# Reading the interface of a minibinder against a CHAP domain-containing protein

The starting design was a helical, 70-residue minibinder that laid its first helix across strands and loops of a CHAP domain-containing protein.

Target sequence (possibly one domain of the protein): MGMLCLGFVSWGSMPGSNFINTNKYTYGKSKNGTAIVDIARKEIGVRESAHNSGKRISEYLNYVGFKQAAPWCAGFVSWCHKEIGLAEPRSAWSPALFPLSRMARDGLPGMVIGIYFPSLGRIGHVGLIERVQGSLIFSIEGNTNVAGSREGDAVMRKIRHKRAIAKYADWL

Starting binder: NEELYEVLYSFMQSYGPKAKEKYISAFVKEQLKKLPKSISLETLADPKFAEKFGKKLAKKFKKFLKKELQ

Structure prediction before any mutation:
């Protein structure tokens, strides 16, 4: 067991025999995984009213410290976690959603995906997994479009091949 | 079909060489026109088929890029 949980060591950190924080790995069936996906689903259809701007988009950005127009995919993901009572992640900076302590090898519903952009040399876009089917990740993403570029204007569903996902993070 | 477009686009990000979005988009649109009816989201979700199909697309994309950049 190599994971530390703030204030939760006494809460069954070692349930049954074989790994790390017990609350993390009831995949797709966790209350937090179901809850955050439900929050994200309710946001589908939110659209910009101007470049990187809009009433709801301002709420995502304000939560992560921006009062002006900015790329908002990480703000959306952060906001969804806040809506289910989690204080983290909370950042407008997509790479910050993937600290080593939260990274996972595979994606499950409610986890965060990160998309690497060669032009930026970093994770440049993020979203939430709604479901997984074979090699395909079905996600809900903010600041996206049909082409999947980081400059999209809506919260919408996307479908991505698992190999296009550079990182997974589990904050639940 | 927007879903198939998204998946094919993602396959190019997964298996293809680096390229500007405009070239990937153009290639995917062309491939979508030629896509056999037997290929669906379900077939593309199958890992074995997806790998073979993705590698085949990547080879075609490399040829497409050479023509576009000459």

Helix 1 ran from target Val146 along Lys158 to Ala164, while helix 3 rested against target Gln133, Ser135, Leu136 and Ile159. All structures and binding effects here were computed, and only experiments could confirm them. Each trial was compared with the baseline, meaning the best design up to that point.

## Helix 1 and the following loop

Trial 1 was S10K. Binder Ser10 sat against target Arg160 and hydrogen-bonded to the His161 backbone. The variant ranked far lower and could not be placed reliably on the target. Lysine was probably too long for a site where a short hydroxyl group reached the target's main chain.

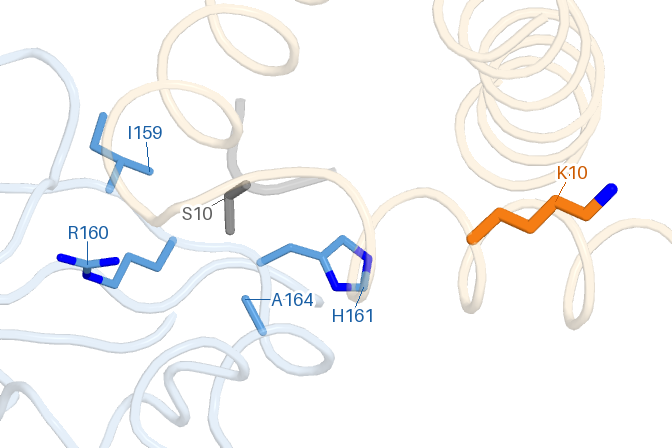
S10K overlaid on the earlier pose near target Ile159, Arg160, His161 and Ala164, with the old side chain gray, the new one orange and target residues blue. Here and below, any dashes link polar atoms that lie close in one sampled model; the description keeps to bonds found in a majority of the models.

Trial 2 combined E2V and V7F. Binder Glu2 grazed target Val146, and Val7 nestled against target Leu136 and Ile159. The predicted effect was strongly negative, with no dependable binding mode. Phenylalanine may have overfilled that hydrophobic patch, though this trial alone could not separate the mutations.

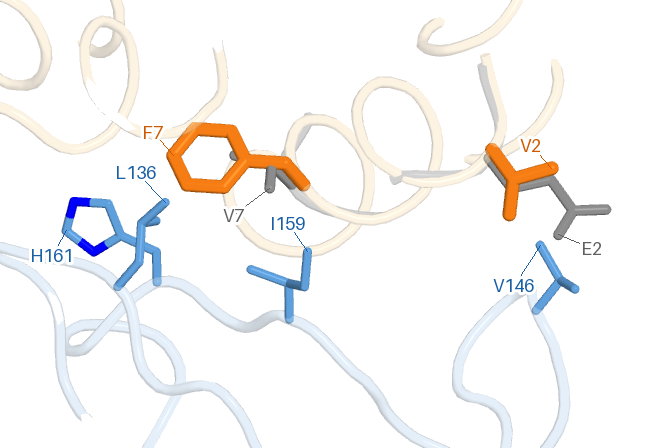
E2V and V7F overlaid on the earlier pose, with target Leu136, Val146, Ile159 and His161.

Trial 3, K18D, changed a binder loop residue that leaned on target Pro118. It was predicted to strengthen binding and became the baseline. Asp18 made no persistent target contact, so the contacts did not explain the gain. A negative charge may have better suited a site rich in arginine.

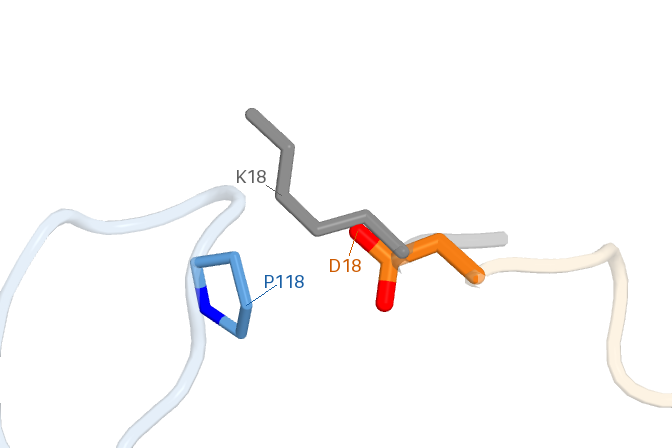
K18D beside target Pro118.

## Helices 2 to 4 and the rim

In trial 4, E51D shortened a binder helix 4 residue that had no regular partner on the target. The result was expected to be a much weaker binder. Asp51 brushed target Arg163, the binder's Ser14 lost its backbone hydrogen bond to that arginine, and its Tyr15 left target His161. Helix 1 may have shifted, but the size of the penalty remained unexplained.

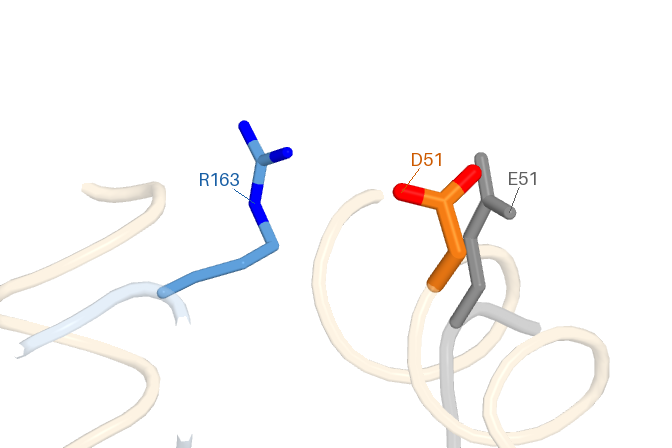
E51D near target Arg163.

Trial 5 introduced E42Y in helix 3, where binder Glu42 only skimmed target Gln133. This was predicted to be very harmful, and no convincing pose emerged. So light a contact offered little explanation, although the ring's bulk or the lost charge might have mattered.

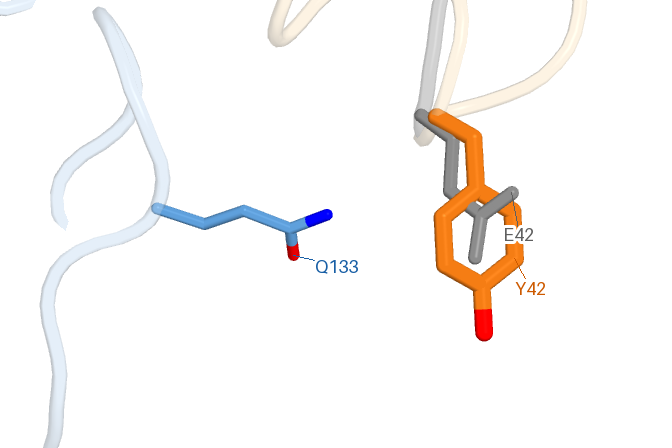
E42Y overlaid on the earlier pose beside target Gln133.

Trial 6 was E21I, in helix 2. Binder Glu21 lay just within reach of target Gly148 and Ser149. The variant ranked lower. Ile21 settled against Gly148 and binder Leu41 gained contact with target Leu136, while binder Tyr15 lost target His161. A branched hydrocarbon was perhaps a poor partner for a loop offering mostly backbone and a hydroxyl.

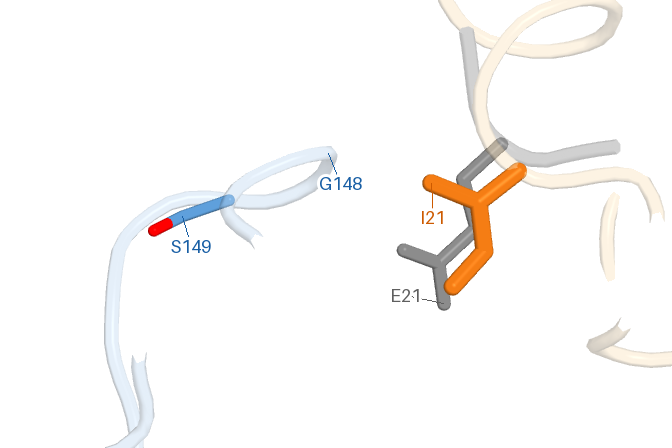
E21I with target Gly148 and Ser149.

Trial 7 made A45D. Binder Ala45 fitted against target Gln133 and Leu136, its backbone hydrogen-bonded to Ser135. The mutation was predicted to weaken binding greatly, leaving the pose uncertain. A carboxylate in this snug spot would probably have had to shed water with no positive partner to compensate. The baseline still carried only K18D.

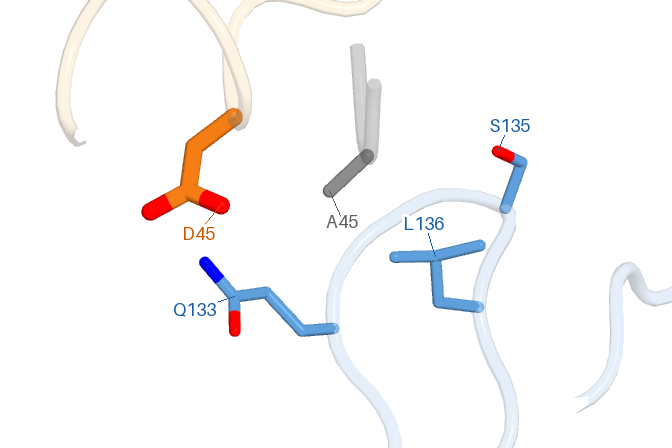
A45D overlaid on the earlier pose, with target Gln133, Ser135 and Leu136.

## Along target Lys158 to Ala164

Trial 8, S14G, removed a side chain from helix 1. Binder Ser14 lay against target Arg163, hydrogen-bonded to it through its own backbone, and also bonded to the Ala164 backbone. The variant ranked far higher and became the baseline. Gly14 kept only the backbone bond to Arg163, and binder Asp18 now rested on target Pro118. Glycine usually costs helix stability, so a closer fit presumably outweighed both that cost and the lost contacts.

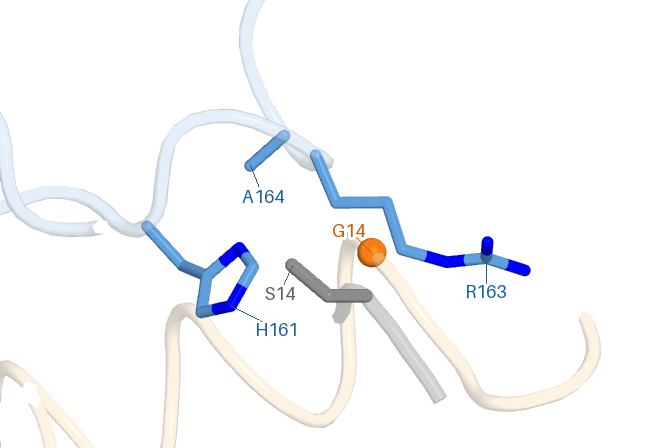
S14G with target His161, Arg163 and Ala164.

Trial 9 paired E6Q with F11L. In this baseline, binder Glu6 touched target Val146 and Ala147, hydrogen-bonded to the Ala147 backbone and formed a salt bridge with Lys158. Binder Phe11 leaned on target His161. The predicted effect was positive, and both mutations were kept.

Gln6 lay along Lys158 and bonded to the target's Ile159 backbone, while Leu11 retained His161. Binder Glu2 and Tyr5 gained contact with target Val146, and binder Glu21 with target Ser149. Binder Tyr9 and Tyr15 lost target Ala147 and His161, respectively. An amide can both donate and accept hydrogen bonds, which may have suited the strand's backbone, but neither mutation could be credited alone.

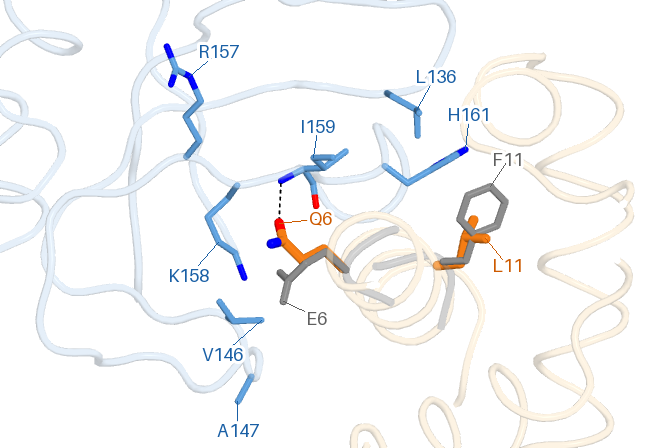
E6Q and F11L among target residues including Val146, Ala147, Lys158, Ile159 and His161.

## Around target His161 and Ser135

Trial 10 was A50S, at a binder helix 4 position resting on target His161. It was predicted to be helpful and joined the baseline. Ser50 kept that contact and added a hydrogen bond to the histidine. The new bond apparently outweighed the loss of hydrogen bonds from the backbones of binder Leu44 and Ala45 to target Ser135, although Ala45 kept its backbone-to-backbone bond.

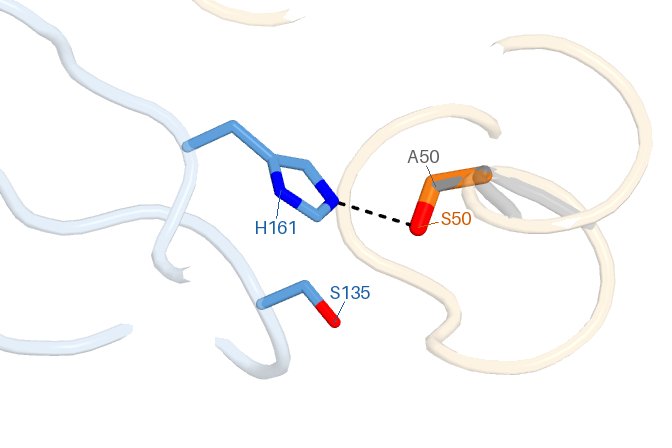
A50S with target Ser135 and His161.

In trial 11, P47S replaced a binder proline that grazed target Ser135. The ranking hardly moved, so the baseline kept proline. Serine made the same faint contact, suggesting that neither side chain contributed much there.

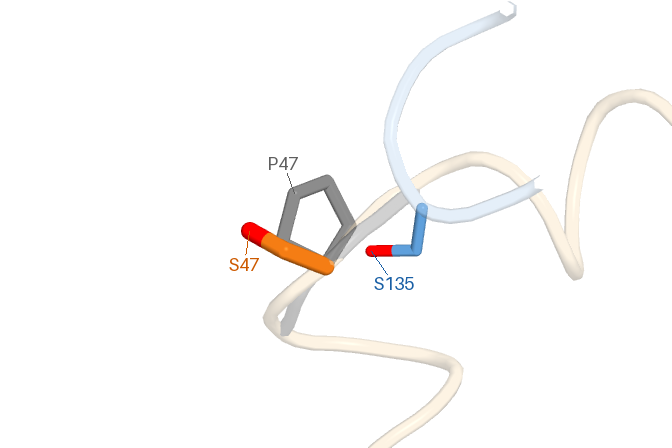
P47S near target Ser135.

Trial 12, Y15F, took the hydroxyl off a binder ring lying against target Arg163. The mutation was predicted to be harmless, with no advantage, and was not kept. Phe15 held the same contact, though binder Gly14 lost its backbone bond to Arg163. The ring seemed to matter more than its hydroxyl.

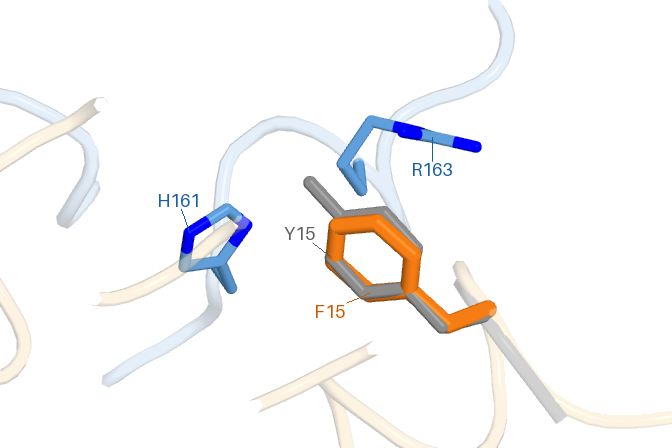
Y15F with target His161 and Arg163.

## The target's Val146 loop and Ile159 patch

Trial 13 combined Y5F and L44R. Binder Tyr5 sat against target Ala147 and hydrogen-bonded to its backbone, while binder Leu44 lightly touched target Ser135, Leu136 and His161. The pair ranked far lower. Phe5 stayed on Ala147 without the bond, Arg44 only brushed Leu136, and binder Leu41 picked up target Phe138. The missing hydroxyl, a new positive charge near a basic surface, or both could have been responsible.

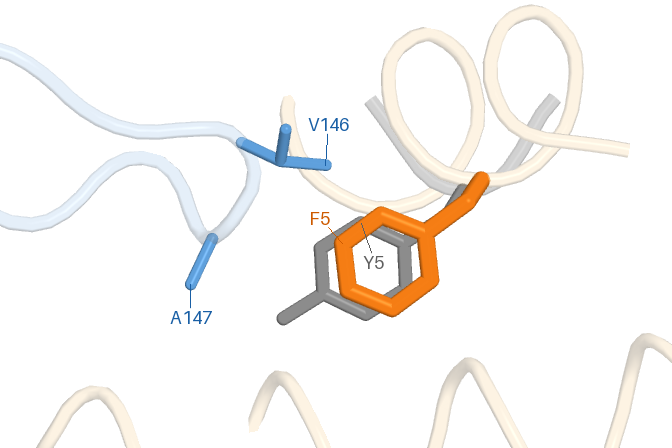
Y5F with target Val146 and Ala147.

Trial 14 was E2W, where binder Glu2 rested on target Val146. The predicted effect was neutral, and the baseline stood. Trp2 merely grazed target Arg157, while binder Gln6 added packing against target Ile159. The large ring apparently found no pocket at this end of the helix.

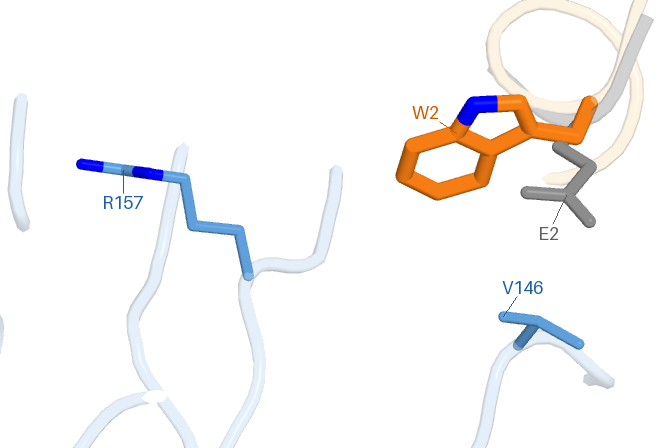
E2W with target Val146 and Arg157.

Trial 15 made V7F alone, with binder Val7 still seated on target Leu136 and Ile159. This variant was expected to be a far weaker binder and had no reliable pose. Phenylalanine was therefore enough to do the damage in this baseline, probably by crowding, and was the likely cause in trial 2 as well.

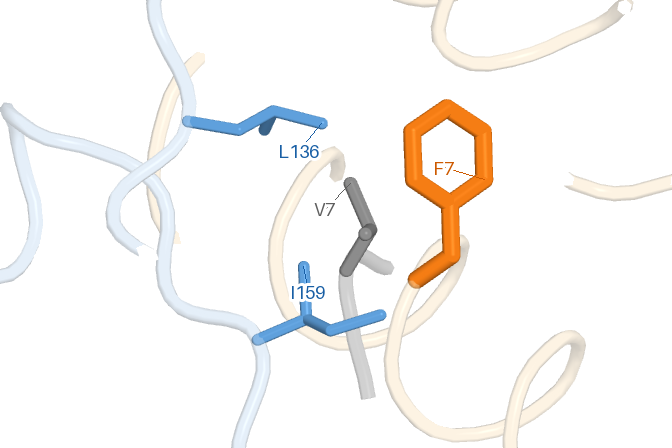
V7F overlaid on the earlier pose, with target Leu136 and Ile159.

Trial 16, E3D, shortened a binder side chain lying against target Ile159. It ranked about level with the baseline and was not adopted. Asp3 preserved the contact, so the extra methylene seemed dispensable.

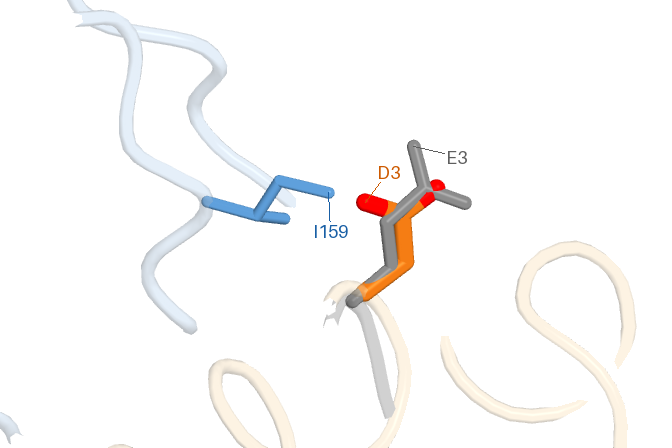
E3D beside target Ile159.

## The interface as a whole

The best design overall came from trial 10 and carried E6Q, F11L, S14G, K18D and A50S. It ranked far higher than the start, and its interface was predicted with confidence.

Final binder: NEELYQVLYSLMQGYGPDAKEKYISAFVKEQLKKLPKSISLETLADPKFSEKFGKKLAKKFKKFLKKELQ

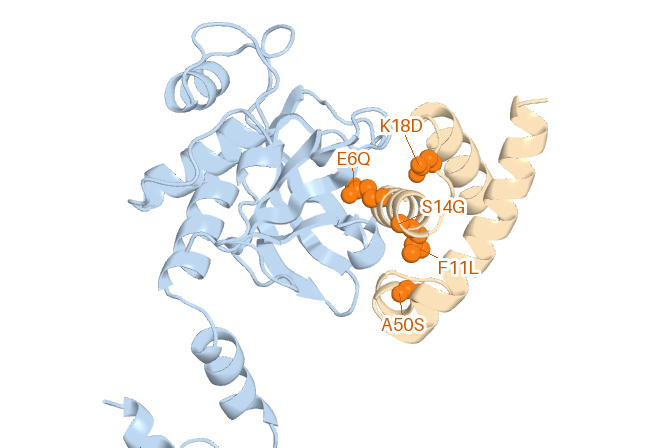
The final complex, with the target pale blue, the binder pale orange and side chains that differ from the start as orange spheres.

The predictions favored compact side chains where the binder pressed against the target: valine at binder position 7 on target Leu136 and Ile159, alanine at 45 beside Gln133 and Ser135, and glycine at 14 next to Arg163. They also favored small hydrogen-bonding groups around target His161, with binder Ser10 reaching its backbone and Ser50 its side chain. Binder Gln6 and Leu11 were favored as a pair, aspartate ranked above lysine at 18, and either aromatic ring tested served at 15. Positions 2, 3 and 47 tolerated the single mutations tried.

The changes to avoid, by these predictions, were added bulk at binder position 7, a long charged side chain at 10 and a carboxylate at 45, along with Y5F and L44R together. Light contact did not make a position safe to change, since the predictions also favored keeping the binder's glutamates at 21, 42 and 51.